# A minibinder against a Cohnella cupin: design review

The target is a cupin domain-containing protein from Cohnella, and the binder is a 67-residue minibinder. Nothing here is measured experimentally: structures and binding effects alike are computational predictions.

Target sequence, possibly a single domain of the protein: MKTVIPDLLAYETVFRFEGGVIDLVEIEPLARYKPVIHHKTDEVYVLIKGEISYYIDGVRHDFEKGDVFKVPRGVPHGFINFKKESAAILSILFPRYDPEDVVESDAEDVRFREDLEKLTNRS

Starting design: MNELMKIVVVVVFKLLNGKAYPRKDILDMIKKILRVLDPDMTDEEVEEEAEEIIDYIEKNYPEYIKR

Here is the predicted structure of the unmutated complex.
Amino acid sequence: MKTVIPDLLAYETVFRFEGGVIDLVEIEPLARYKPVIHHKTDEVYVLIKGEISYYIDGVRHDFEKGDVFKVPRGVPHGFINFKKESAAILSILFPRYDPEDVVESDAEDVRFREDLEKLTNRS
Amino acid sequence: MNELMKIVVVVVFKLLNGKAYPRKDILDMIKKILRVLDPDMTDEEVEEEAEEIIDYIEKNYPEYIKR
């Protein structure tokens, strides 16, 4: 079953295993997601199409197809797709999300805010 | 096939996107994925598991291996 969040992303579980799931995530062009924390779930991302910038623990990482990276539970993370093309990632979740386990970070991610301001101020 | 192997095969097939790659390139993808999924594996364990996975792919899906 595919879940769509307008102007942001769509995801669908493509594989289930004992400790979690793999979701296929399509991230819309120019989509952004303010950094959040998952306290109960570790995530491993694999970028399979396009490009994406992640903000992990306040540090920007630019990823391309084939890159594999982990966001342990408790670590703030967000993203911006700076491209006018969608990105696709596989999200390996240990375990699958509890929908209530989405918490705003106590500290502002300054790099995310500055990059978002530049993106929204371009005309 | 164990659960770790199944996870890696799913990821690899999505990365390949129906295209063939040299065996070495697929093996390197597998090792990279294994190291991220289970950072406690020794290098020997990664090499052994990666060889089992690439052997499975080569046996069952030879069309993805570019000579």

The starting design lays two helices across a largely hydrophobic surface of target strands. Along helix 1, binder E3 and I7 rest on target F17, binder K6 on target F15, and binder V10 on target F15 and I22. Further along, binder V11, K14 and L15 share a patch formed by target V46, I48 and L90, and L15 also makes a backbone hydrogen bond to target K65.

On helix 2, binder K32 lies against target V68, forms a salt bridge with target D67 and hydrogen bonds to the backbone of target G66. Binder V36 covers target V44, V68 and F69, while binder L37 meets target V44 and F94.

Each design below makes one edit to the parent, meaning the best binder up to that point.

## Hydrophobic contacts on both helices

With V36A, the modelled complex seems about as tightly bound, and the starting design remains the parent. Alanine on helix 2 still touches target V44 but no longer reaches V68 or F69. Elsewhere, binder V11 picks up target I92, binder K14 leaves target I48, and binder K32 loses its hydrogen bond to target G66. The extra reach of valine appears dispensable here.

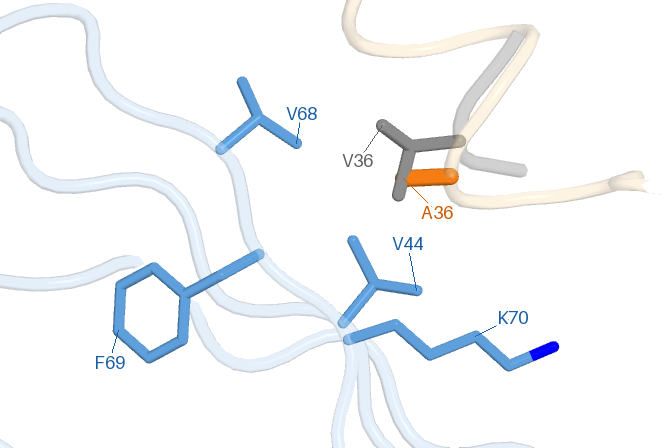
Binder edit V36A beside target V44, V68, F69 and K70, with the old side chain gray, the new one orange and target residues blue. Throughout, dashed lines are the polar contacts of just the one model drawn; the text goes by what most predictions agree on, which may be fewer bonds.

According to the structural model, I7F decreases binding to the target. The parent's isoleucine on helix 1 sits against target F17, whereas the phenylalanine design has no reliable placement from which to read new contacts. Pairing aromatic rings can be favorable, but this site may lack the room or geometry for it.

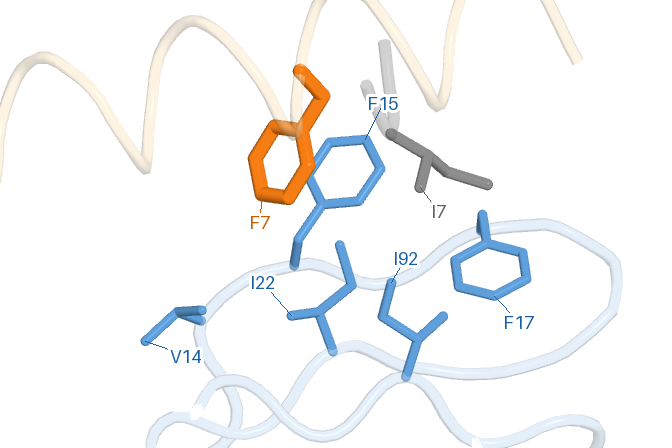
I7F laid onto the parent's pose, with target V14, F15, F17, I22 and I92.

Binding is evaluated for L15W, which is predicted to hurt it. Leucine, late in helix 1, fits against target V46 and I48; with tryptophan, the model cannot settle how the binder sits. Both side chains are hydrophobic, so the size and shape of the indole are the likely difficulty.

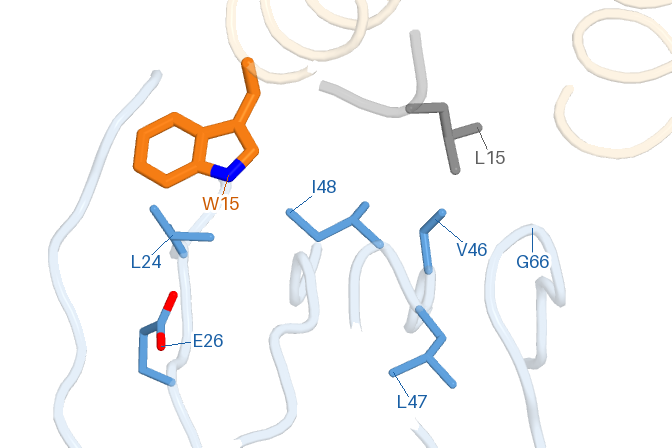
L15W overlaid on the parent's pose, near target L24, E26, V46, L47, I48 and G66.

## The G66–V68 edge of the target and the binder's supporting positions

Put simply, K32E is expected to make this binder stick less tightly. Glutamate puts a negative charge where lysine pairs with target D67, and it cannot donate lysine's hydrogen bond to the target G66 backbone. No dependable pose emerges, plausibly because these polar interactions help locate helix 2.

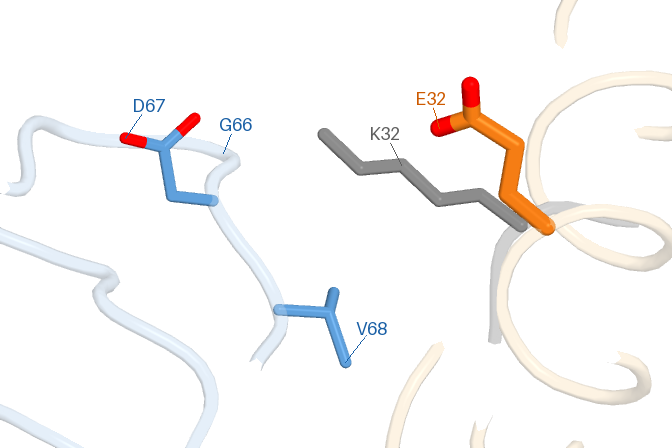
K32E with target G66, D67 and V68.

If the binder undergoes F13L, its complex is predicted to form about as readily, so the edit is not kept. Neither side chain at this helix 1 position makes lasting contact with the target, which may explain the tolerance. The neighboring binder K14 loses its contact with target I48 at no evident cost.

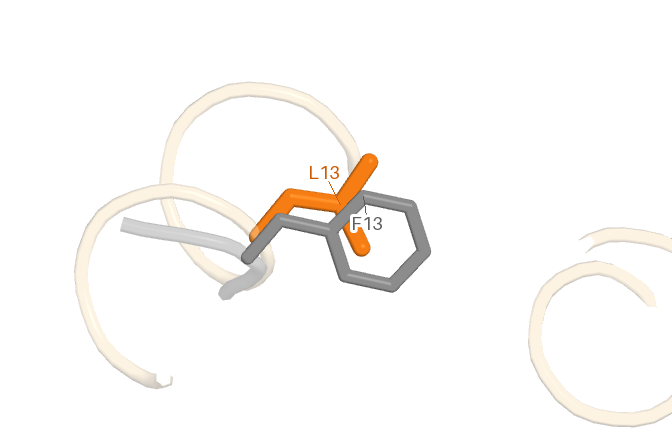
F13L, with no target residue close enough to draw.

With K32S, the computed complex seems far more loosely bound, and the binder's position becomes uncertain. Serine can donate a hydrogen bond, but it is uncharged and probably too short to replace lysine against target G66, D67 and V68. It fares worse than glutamate, so charge repulsion alone cannot explain this position's sensitivity.

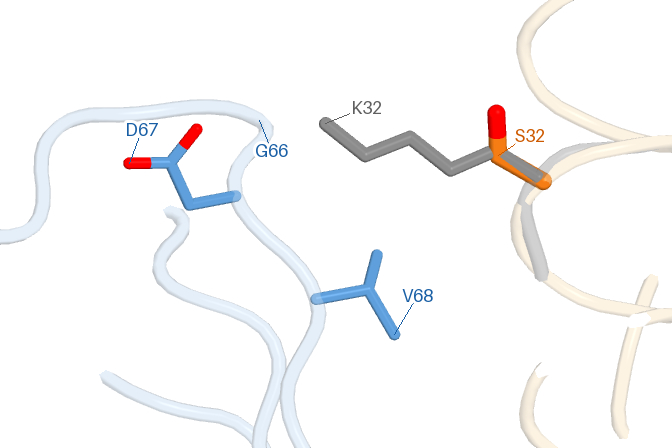
K32S laid onto the parent's pose, beside target G66, D67 and V68.

In the structural model, K32H decreases binding and leaves no well-defined docking arrangement. Histidine offers hydrogen-bonding nitrogens, but on a shorter, stiffer side chain that is mostly uncharged at neutral pH. It is presumably a poor substitute in the salt bridge to target D67.

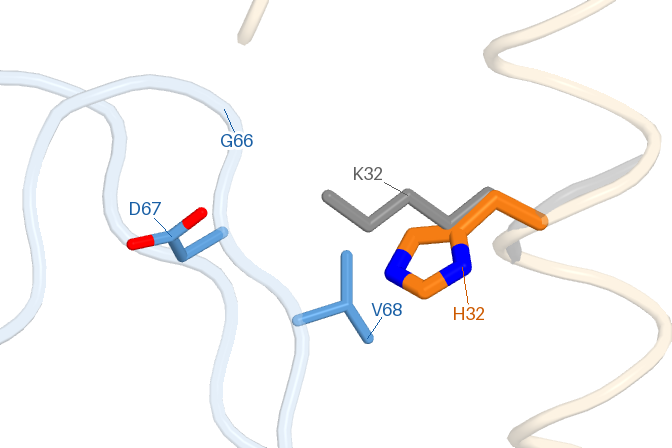
K32H next to target G66, D67 and V68.

Evaluating I33K shows a large loss of predicted binding. The original isoleucine only grazes target V68, so direct contacts do little to explain why the lysine design cannot be placed with any certainty. One possibility is that I33 supports the packing of the binder's own helices, where a charge would be disruptive.

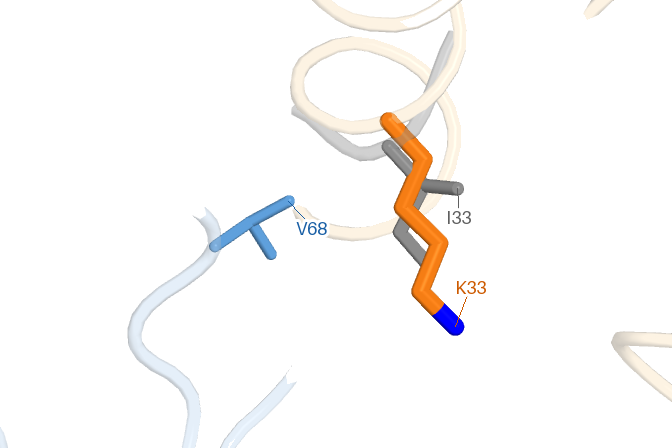
I33K superimposed on the parent's pose, with target V68.

In plain terms, K32F makes the modelled binder stick much less tightly. Phenylalanine could in principle cover target V68, as lysine's carbon chain does, but it offers neither a charge for target D67 nor a donor for the G66 backbone. The model finds no convincing way to seat it.

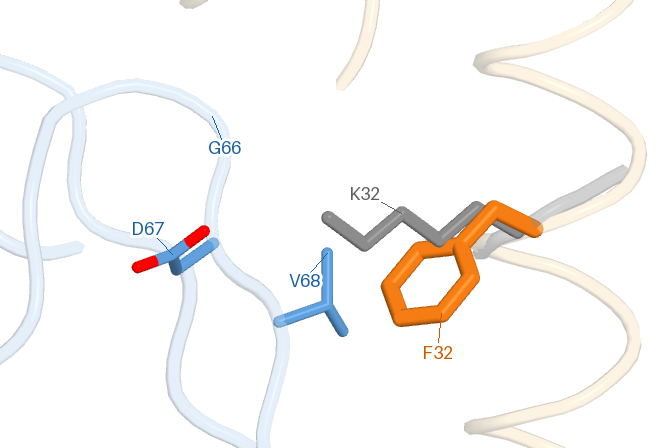
K32F laid onto the parent's pose, facing target G66, D67 and V68.

If the binder takes K24E, its complex is expected to form less readily. K24 lies on helix 2 without a persistent target partner, and the edited design has no trustworthy pose, so the contacts leave this result unexplained. Reversing the charge might disturb the binder itself or make it less compatible with a target that is acidic overall.

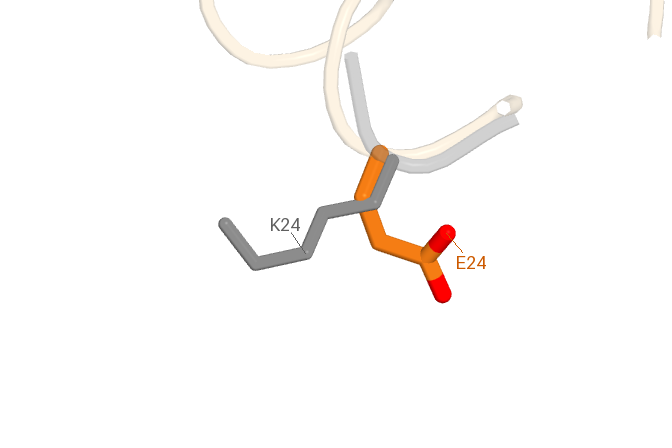
K24E overlaid on the parent's pose, with no target residue near enough to show.

With K32L, the predicted complex seems far looser, and its geometry is unresolved. Leucine keeps the aliphatic character that suits target V68 but lacks the amine that engages G66 and D67. Taken with the acidic, polar and aromatic replacements, this suggests that the site needs lysine's reach and positive tip together.

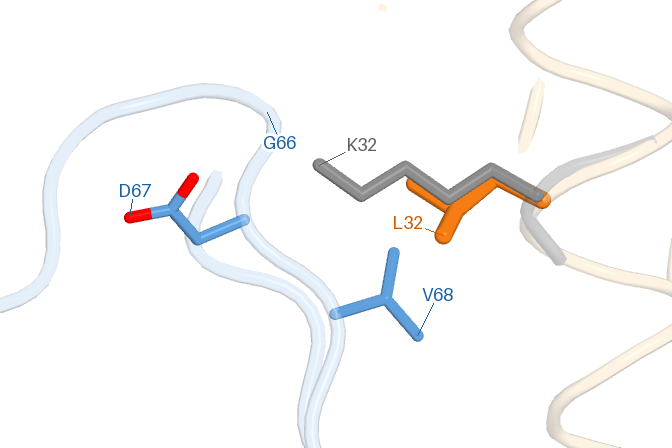
K32L superimposed on the parent's pose, near target G66, D67 and V68.

## Around target F17 and F94

According to the model, E3A decreases binding. Glutamate near the start of helix 1 leans on target F17, and the alanine design yields no clear bound arrangement. Even a charged residue can pack through its carbon atoms, and alanine may give up that surface, a useful polar group, or both.

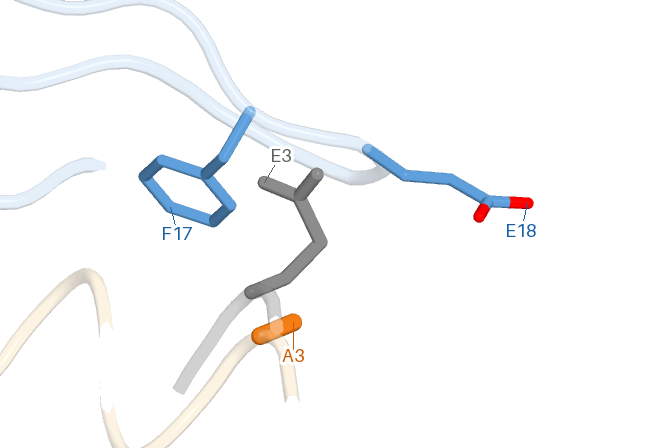
E3A with target F17 and E18.

Binding is computed for L37F, which hurts it badly. Leucine on helix 2 nestles against target V44 and F94, while phenylalanine leaves the binder without a credible placement. As at binder position 7, a nearby target ring does not mean that another will fit, and the branched aliphatic shape appears the better match.

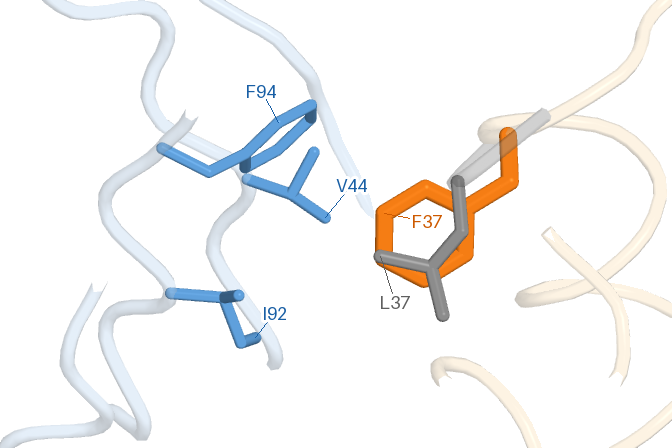
L37F among target V44, I92 and F94.

Put simply, E3D is predicted to make this binder stick more tightly, and this design becomes the parent. Aspartate keeps the contact with target F17 and adds a hydrogen bond to the backbone of target E18, in a loop. Binder I7 also gains contact with target I92. The shorter side chain seems to position its carboxylate well enough to outweigh the nearby negative charge of E18.

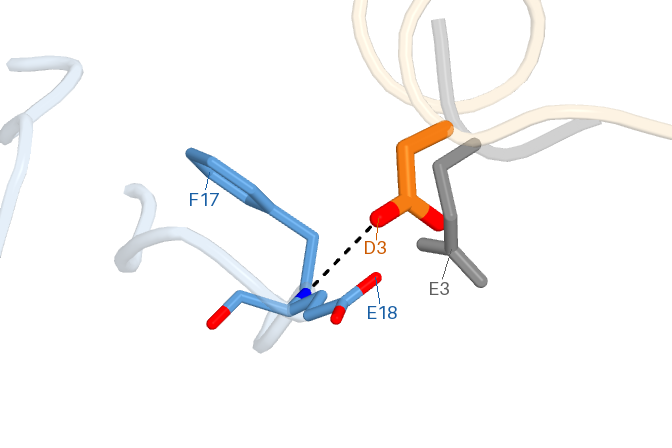
E3D beside target F17 and E18.

## The strand surface under helix 1, and a binder loop

If the new parent undergoes V10W, its complex is predicted to form less readily. Tryptophan retains valine's contacts with target F15 and I22 and extends to target V14 and L90. However, binder K6 loses target F15, binder I7 loses target I92, and binder K14 loses target I48. The bulky ring may prop the helix away from the sheet, gaining contact at its neighbors' expense.

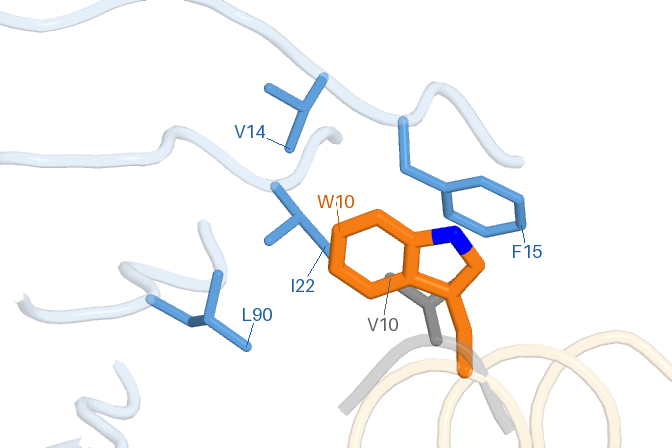
V10W with target V14, F15, I22 and L90.

With V11A, the modelled complex seems more loosely bound. Valine sits firmly against target V46 and L90, which alanine only brushes, probably leaving this hydrophobic patch underfilled. A new hydrogen bond from binder Y21 to target K65 does not appear to make up the difference.

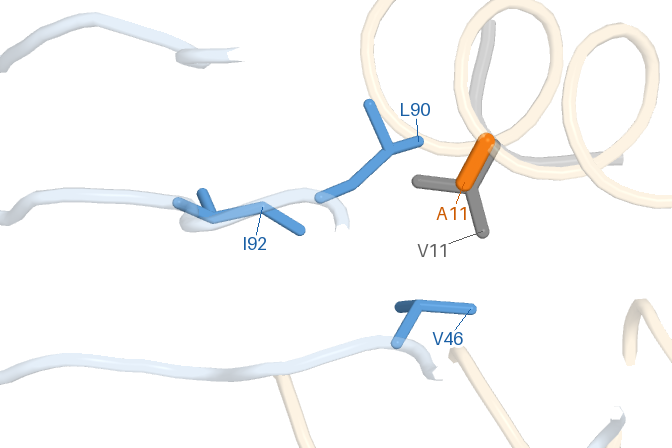
V11A near target V46, L90 and I92.

According to the structural model, E63K increases binding, making E3D+E63K the parent. Position 63 is in a binder loop, and neither glutamate nor lysine holds a contact with the target, so the interface gives no direct explanation. A more positive binder may suit this acidic target, which would agree with the K24E result, but an effect within the binder is also possible.

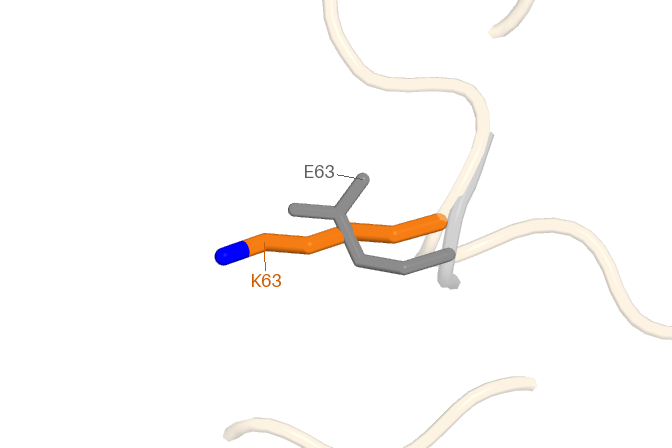
E63K, with no target residue within drawing distance.

Binding is evaluated for K6Y, which hurts it severely in the prediction. The parent's lysine rests against target F15, while the tyrosine design cannot be reliably positioned. A rigid ring may not fit where a flexible chain does, and the loss of positive charge could also contribute.

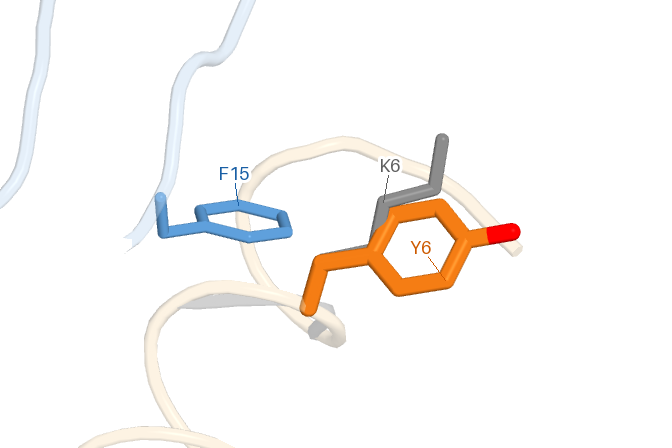
K6Y beside target F15.

In short, K14Y is expected to make the binder stick more tightly, and the edit is kept. Tyrosine preserves lysine's contacts with target I48 and L90 and also reaches target V14 and L24. The backbone hydrogen bond from binder L15 to target K65, seen in the starting design, returns. A broad ring probably suits this nonpolar patch better than a charged chain, and unlike V10W it costs its neighbors no contacts.

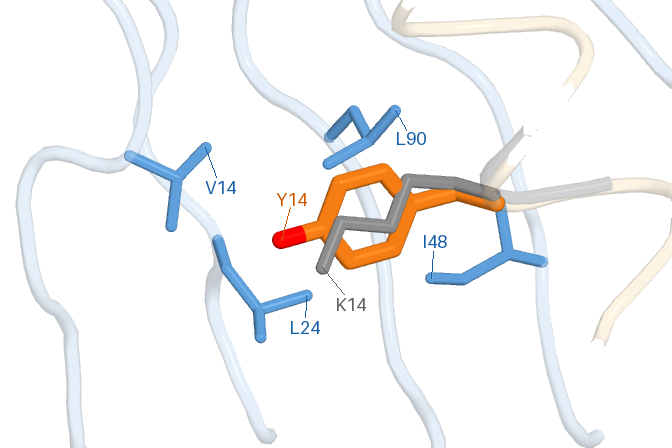
K14Y with target V14, L24, I48 and L90.

## The interface as a whole

The best design overall is E3D+K14Y+E63K. It is predicted to bind far better than the starting design, and its modelled interface is well defined.

Final sequence: MNDLMKIVVVVVFYLLNGKAYPRKDILDMIKKILRVLDPDMTDEEVEEEAEEIIDYIEKNYPKYIKR

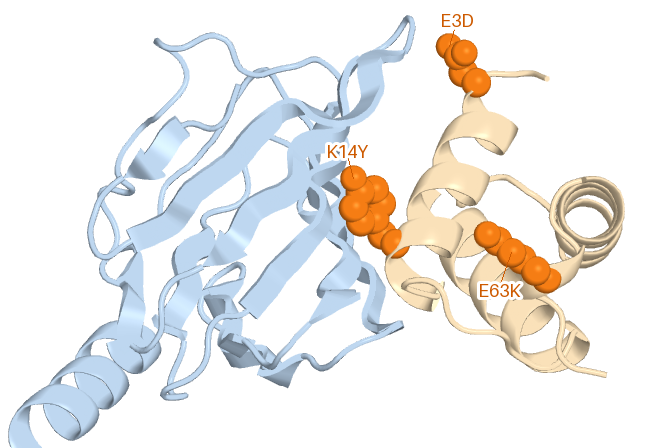
The whole final complex, with the target pale blue, the binder pale orange and the side chains changed by E3D+K14Y+E63K as orange spheres.

The predictions favor a binder that covers the target's strands with modestly sized aliphatic side chains: I7, V10, V11 and L15 on helix 1, and L37 on helix 2. The aromatic replacements tried at binder positions 6, 7, 10, 15 and 37 are all disfavored, as is trimming V11 to alanine. Position 14 is the place for a ring, where tyrosine spans target V14, L24, I48 and L90. Binder positions 13 and 36 tolerate the smaller hydrophobic residues tried.

At the margins, the predictions favor specific polar groups. Binder position 32 calls for lysine to engage target G66, D67 and V68, and every replacement tried there weakens predicted binding. Binder position 3 does best with aspartate, which touches target F17 and bonds to the E18 backbone. Away from the main contacts, where the reasons are less certain, the predictions favor keeping binder I33 over a lysine, and choosing lysine over glutamate at binder positions 24 and 63.